# Side-chain replacements in a minibinder against a CbrC family protein

The target is a bacterial CbrC family protein.

Target sequence: MELPKFKYHSDPLKSGSIIESDKVCVCCGESRGYIYGGLPYSEEELEDSICPWCIANGEAHKKFDADFTDYDGIGGYGDWDDIAPEIKEEITFRTPGFTGWQQDQWWTHCNDGANYLGCAGFKEIEEYGLELEMYLKQESTKTYNLKDGQWESFFKALDADGSPTAYIFKCIHCGKHGGYIDFD

Starting binder sequence: LEEQWRQTKRAMFKLQRQHNAARFLIRQVQERIAKILRDGGPNARERLKASREELADLLAIRDAKMRQIQDALRELARLARLIAEERARQ

Backbone model:
Amino acid sequence: MELPKFKYHSDPLKSGSIIESDKVCVCCGESRGYIYGGLPYSEEELEDSICPWCIANGEAHKKFDADFTDYDGIGGYGDWDDIAPEIKEEITFRTPGFTGWQQDQWWTHCNDGANYLGCAGFKEIEEYGLELEMYLKQESTKTYNLKDGQWESFFKALDADGSPTAYIFKCIHCGKHGGYIDFD
Amino acid sequence: LEEQWRQTKRAMFKLQRQHNAARFLIRQVQERIAKILRDGGPNARERLKASREELADLLAIRDAKMRQIQDALRELARLARLIAEERARQ
């Protein structure tokens, strides 16, 4: 059975937010071979218990008031675009989130949400290219008021599986990569 | 009231990231100081002085960000109470 398509999270297996599992979805009662591996924002504890189909069709949000991303963390930070409420709702209610070190933030660009790609360290950012590296340098220098040599300390320490890490997004409209750096 | 709460929440999370970045940089400078003290090398006195000045600056930043976070948390609690009072009147 093919996974649902998510406009703002196109490969949730690669990002790690969706995992292979025989667990039964508490929303629909089916076991379809995949589960959301995170902890939704909800009164009920729903970690590792919602299938991707119940995220995509909105039934998990309807049944449990479950949010998969912090609505208030979507865009609006510094230069990140403030976007339409309907787009924030699609990301929050019907898109798999990601587990971060701190409260999740969702990068926006071209007046839309961006496509979340996953965590990245030094190696992955070099593979994405100089434009992303320069973006993260400029964003981090401004956000953290970095002095000489301090960006290199951040960059060389970046680890896709550790701390610090970068969360990478791709603009759906222009293809630009962006995101932010997080620490435990 | 709710928009004020949301704006304060976003600001608080930015401050948390800034605080954590300062903590990371503090660890890096502390390790550099320890290496200078262990190994010496060219201009060790001058490099140590510069590193200790950087550490002092980072410690001040960390502490200022912690105070700003604490202020934001108090404001979030105040706004949450006012929101709850407004909803109870409806």

All structures and binding effects described here are computed, and none has been measured.

## Helix 1 and the target surface around Asp72 and Tyr77

Design 1 applies Lys9Leu, Phe13Arg, Ala22Leu and Glu85Ala to the starting binder, the initial template. Lys9 forms salt bridges with target Asp70 and Asp72, Phe13 rests on target Gln103, and the other two make no stable contact. Predicted affinity is essentially unchanged. Leu9 loses the bridges, while Arg13 pairs with target Asp70 and lies against Tyr77 and Gln103, possibly compensating. The template stays, since only an improved design replaces it.

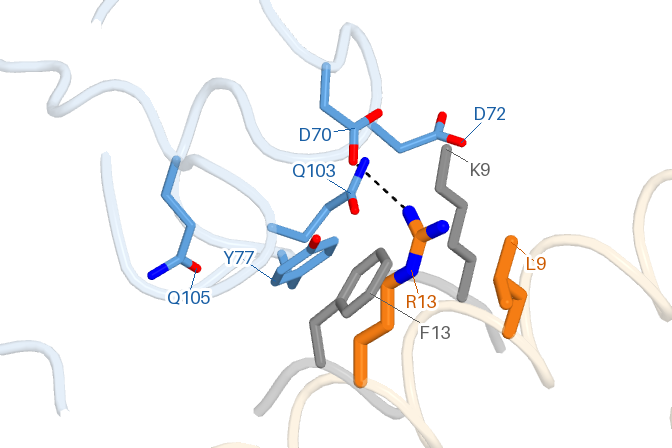
Phe13Arg and Lys9Leu near target Asp70, Asp72, Tyr77 and Gln103, with old side chains gray, new ones orange and target residues blue. In every panel, a dashed line is a polar contact in that particular model; the text follows the consensus of the predictions, so the two can differ.

Design 2 combines Arg10Lys, Phe13Arg, Leu25Phe and Leu58Phe. On the target, Arg10 touches Asp72 and Tyr77, Phe13 meets Gln103, Leu25 contacts Gln150 and Phe154, and Leu58 grazes Gln150. The predicted effect is negative. Arg13 again pairs with target Asp70, but binder Lys9 loses its salt bridges and binder Ala21 leaves target Phe154. No single replacement can be blamed.

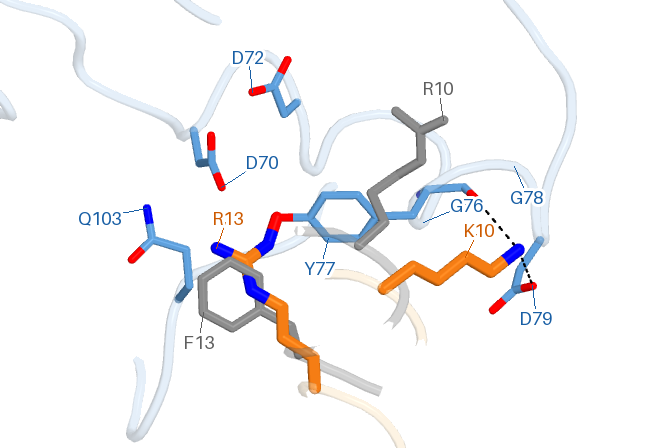
Phe13Arg and Arg10Lys near target Asp70, Asp72, Tyr77 and Gln103.

Design 3 carries Arg6Ser, Arg10Ile, Lys14His and Arg17Glu. The old residues respectively meet target Asp72 through a salt bridge, Asp72 and Tyr77, Thr143 marginally, and Tyr180. The design matches the template in silico. Ser6 and His14 hydrogen-bond to target Asp72 and Gln105, perhaps offsetting repulsion between Glu17 and target Asp182.

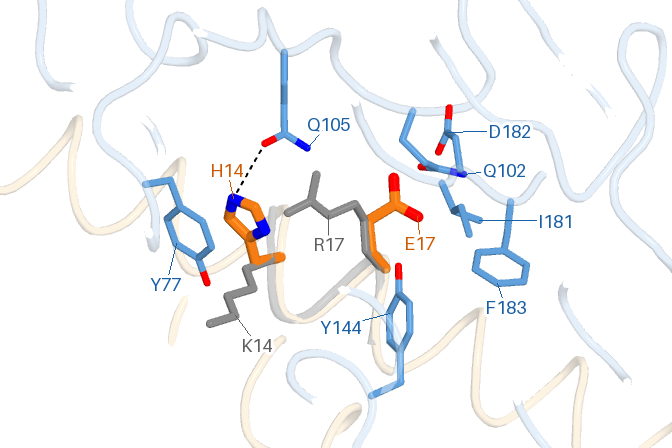
Arg17Glu and Lys14His near target Tyr77, Gln102, Gln105 and Asp182.

In design 4, Arg10Ala shortens a residue that lies against target Asp72 and Tyr77 and hydrogen-bonds to the latter's backbone. Predicted affinity is higher, and Ala10 enters the template. Alanine still touches Tyr77, and binder Arg17 gains a hydrogen bond to the backbone of target Gln103. Removing the arginine may let the helix settle more favorably.

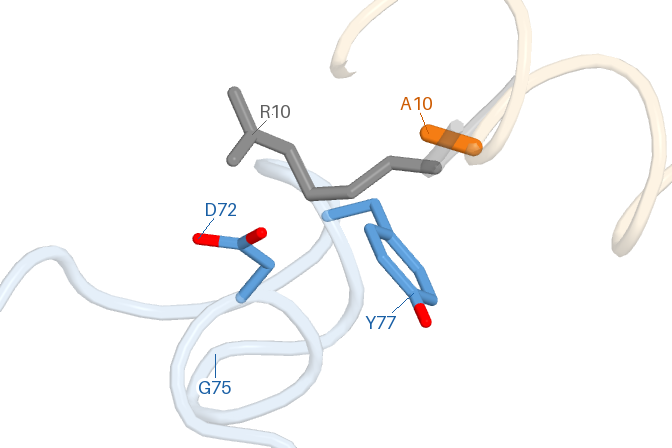
Arg10Ala beside target Asp72 and Tyr77.

## The target patch around Phe154 and Phe183

Design 5 makes Phe24Val in helix 1, where the ring sits among target Ser153, Phe154, Ala157, Pro164 and Phe183. It is a far poorer predicted binder. Valine reaches only the phenylalanines, the binder shifts, and its Leu25 loses target Phe154. A short, branched side chain probably cannot fill this largely nonpolar site.

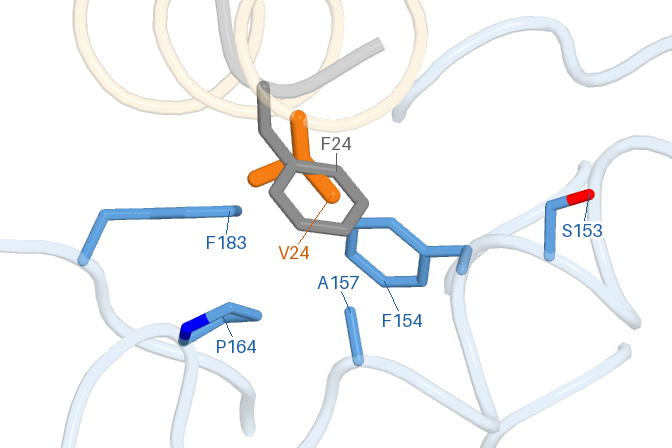
Phe24Val among target Ser153, Phe154, Ala157, Pro164 and Phe183.

Design 6 combines Ala10Val, Arg17His, Phe24Ser and Leu25Phe. Ala10 touches target Tyr77, Arg17 meets target Gln102, Gln103 and Gln105, and Phe24 and Leu25 share target Phe154. Predicted affinity is much lower. The binder cannot be placed reliably, so its new contacts are unknown. Loss of the Phe24 ring is a plausible cause given design 5, but is not isolated here.

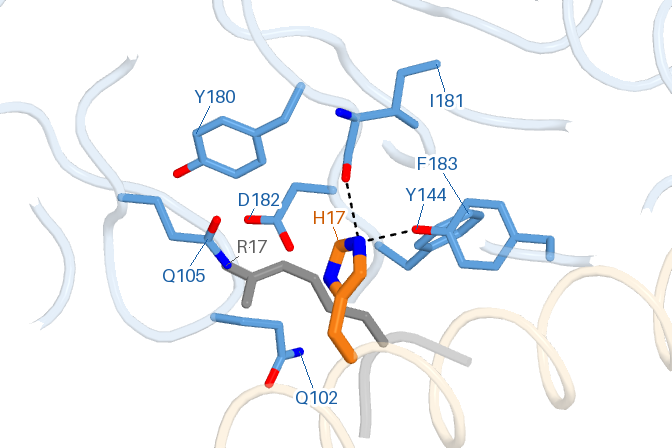
Arg17His with target Gln102, Gln105 and Tyr180.

## The start of helix 1 and the polar contacts

Design 7 introduces Arg6Lys at a salt bridge with target Asp72. The predicted effect is neutral. Lysine only brushes Asp72, and binder Arg17 loses its backbone bond to target Gln103, suggesting that neither interaction is essential.

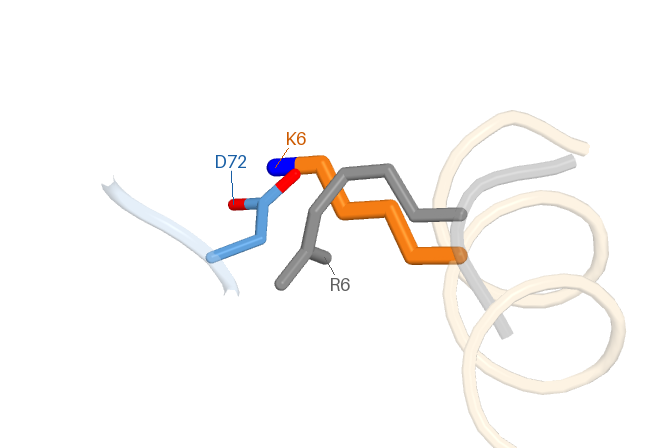
Arg6Lys beside target Asp72.

Design 8, Trp5Phe, alters a residue with no lasting target contact. Predicted affinity holds level. Phenylalanine also stays clear of the target, which likely explains the tolerance.

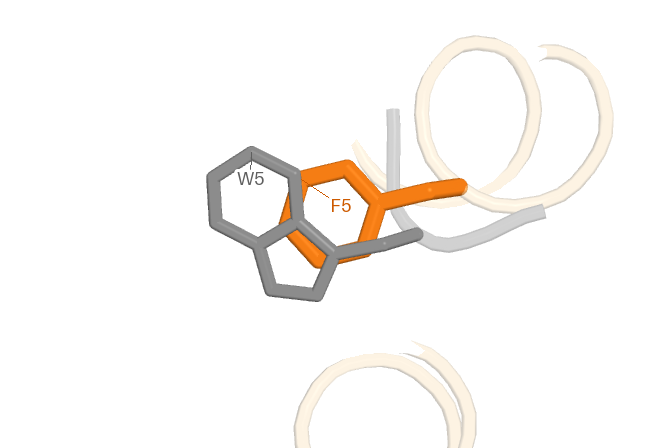
Trp5Phe, with no target residue near enough to draw.

Design 9 brings together Phe13Ile, Arg17Ser, Glu54Tyr and Leu58Ser. Phe13 lies against target Tyr77 and Gln103, and Arg17 against the target's glutamine cluster. In helix 2, Glu54 hydrogen-bonds to target Gln150, which Leu58 grazes. The design underperforms in silico. The binder adopts a different orientation, with Ser17 bonding to the backbone of target Trp101 and both helix 2 positions disengaged. The individual effects cannot be separated.

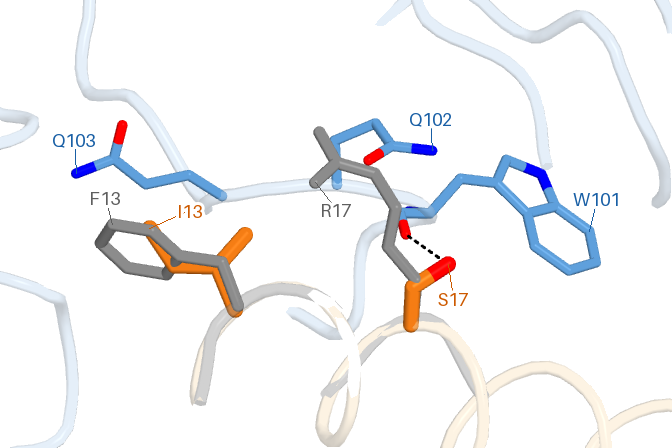
Arg17Ser and Phe13Ile near target Trp101, Gln102 and Gln103, with the old binder superimposed on the new pose.

Design 10 makes Arg17Lys alone. The arginine rests on target Gln102 and Gln105 and bonds to the Gln103 backbone. Predicted affinity is lower. Lysine makes just a hydrogen bond to Gln105, so the broad guanidinium group may matter more than its charge. That would fit design 3, where Glu17 also lies against target Gln102 and is tolerated among other replacements.

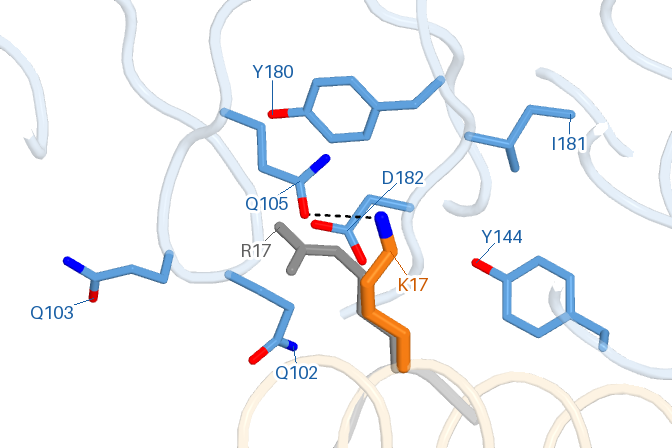
Arg17Lys near target Gln102, Gln103 and Gln105.

Design 11 introduces Lys9Arg where, in the current template, lysine has no stable target contact. The predicted effect is positive, and Arg9 is carried forward. It forms salt bridges with target Asp70 and Asp72, probably because its longer reach and forked end let it span the carboxylates.

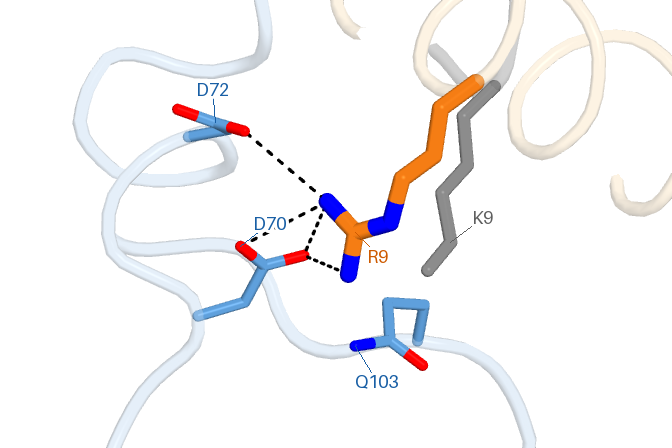
Lys9Arg near target Asp70 and Asp72.

## The borders of the aromatic contacts

Design 12 combines Leu15Ala, Asn20Tyr, Gln28Val and Leu73Gln. Asn20 skims target Gln102, Phe183 and Asp184, Gln28 skims target Ser153, and neither leucine engages the target. It outperforms the template in silico, and all four replacements are kept. Tyr20 and Val28 now sit firmly against those same neighbors, while Ala15 and Gln73 remain out of contact. Fuller packing on either side of binder Phe24 is a likely reason, although no replacement is tested alone.

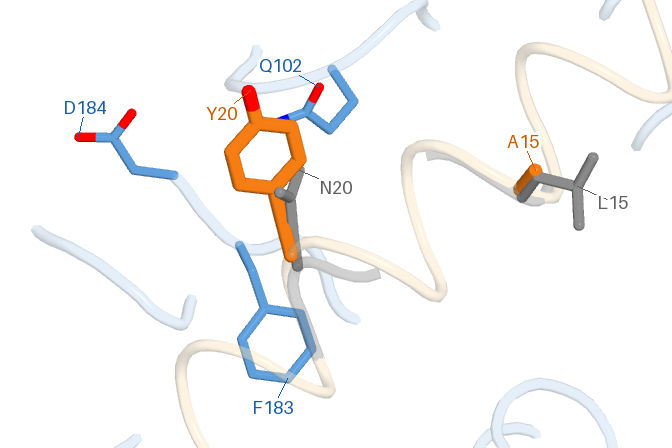
Asn20Tyr and Leu15Ala, shown with target Gln102, Phe183 and Asp184.

Design 13, Ala10Met, lengthens a side chain that touches target Tyr77. Predicted affinity is about the same. Methionine adds contact with target Asp72, which also forms a salt bridge with binder Arg6. Small size alone therefore seems not to explain alanine's earlier advantage over arginine.

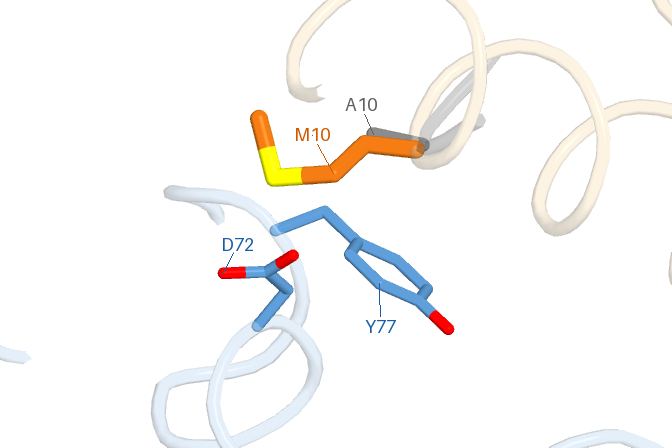
Ala10Met beside target Asp72 and Tyr77.

Design 14 makes Leu58Phe in helix 2, where leucine only just reaches target Gln150. The result is a poorer predicted binder. The ring settles on Gln150, but binder Leu25 loses that residue and binder Val28 loses target Ser153. The added bulk may displace helix 1 contacts, and could also have contributed in design 2.

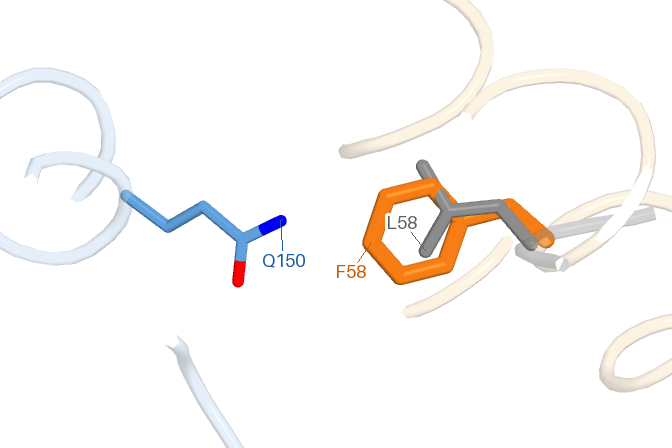
Leu58Phe beside target Gln150.

In design 15, Leu25Met changes a residue lying on target Gln150 and Phe154. It performs like the template in silico. Methionine keeps these contacts and picks up target Ser153 as binder Val28 loses it, apparently an even trade.

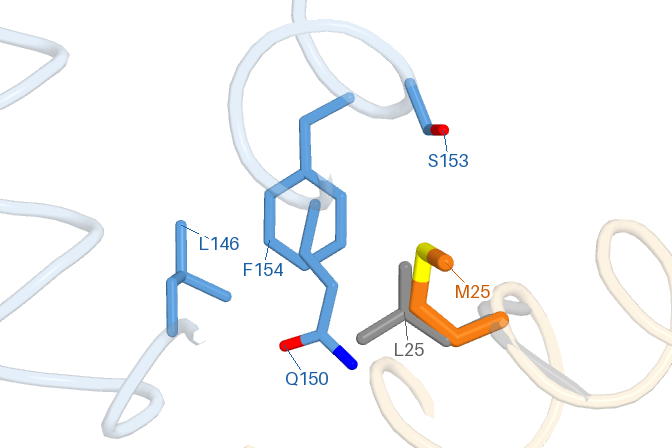
Leu25Met near target Gln150, Ser153 and Phe154.

## The acidic stretch from target Asp70 to Asp79

Design 16 applies Lys14Val to a residue now paired with target Asp79. No clear change in affinity is predicted. Valine leans on target Tyr77 instead, and this nonpolar contact may make up for the salt bridge.

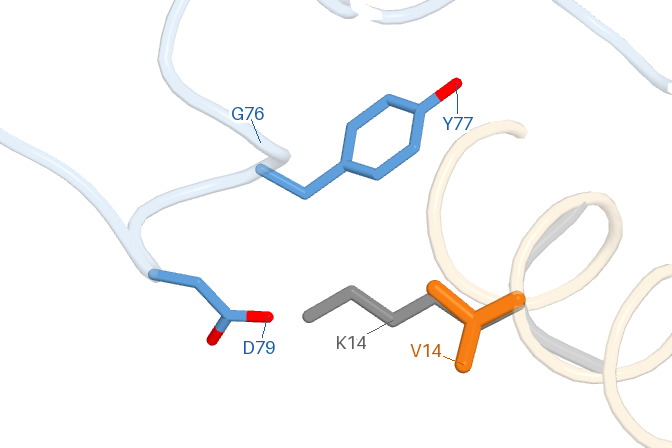
Lys14Val near target Tyr77 and Asp79.

Design 17 applies Arg9His to the residue bridging target Asp70 and Asp72. Predicted affinity is lower. Histidine holds no stable contact, probably because it is shorter and mostly uncharged at neutral pH.

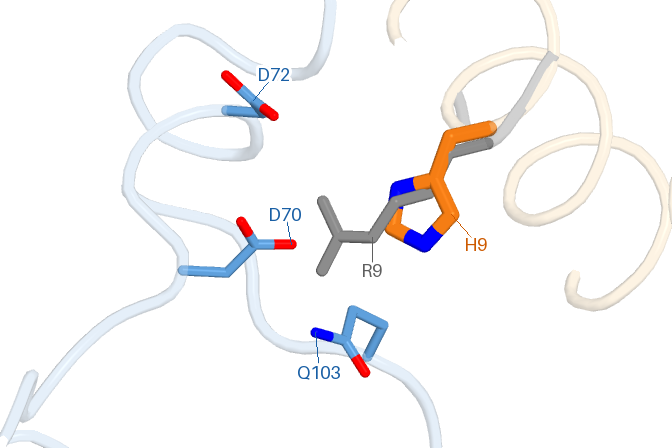
Arg9His near target Asp70 and Asp72.

## The whole interface

Design 12 is the best overall and a far better predicted binder than the start. It carries Lys9Arg, Arg10Ala, Leu15Ala, Asn20Tyr, Gln28Val and Leu73Gln.

Final binder sequence: LEEQWRQTRAAMFKAQRQHYAARFLIRVVQERIAKILRDGGPNARERLKASREELADLLAIRDAKMRQIQDAQRELARLARLIAEERARQ

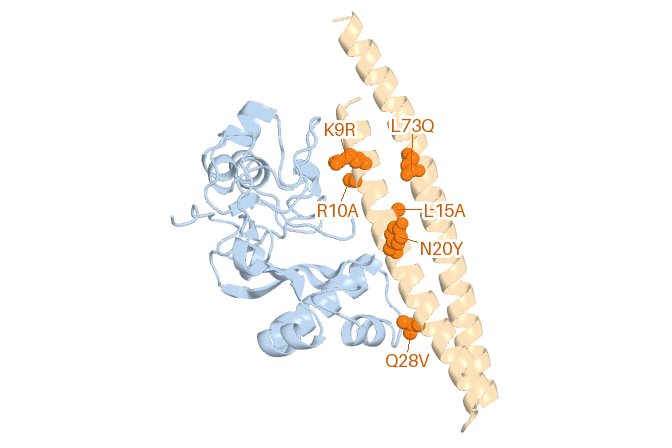
The final complex, with the target pale blue, the binder pale orange and side chains that differ from the start as orange spheres.

The predictions favor an interface carried by helix 1, with a large aromatic side chain at position 24 against target Phe154 and Phe183. Around it they favor Tyr20 and Val28, tested only within a group, and accept leucine or methionine at 25. Arginine is preferred at 9, for target Asp70 and Asp72, and at 17, for the target glutamines. Position 10 does best with alanine or methionine against target Tyr77, while positions 5, 6 and 14 tolerate the replacements tried.

The same predictions argue against shrinking Phe24, placing arginine at 10 or adding a bulky ring at 58. They also disfavor lysine at 9 and 17, where a positive charge alone does not stand in for arginine.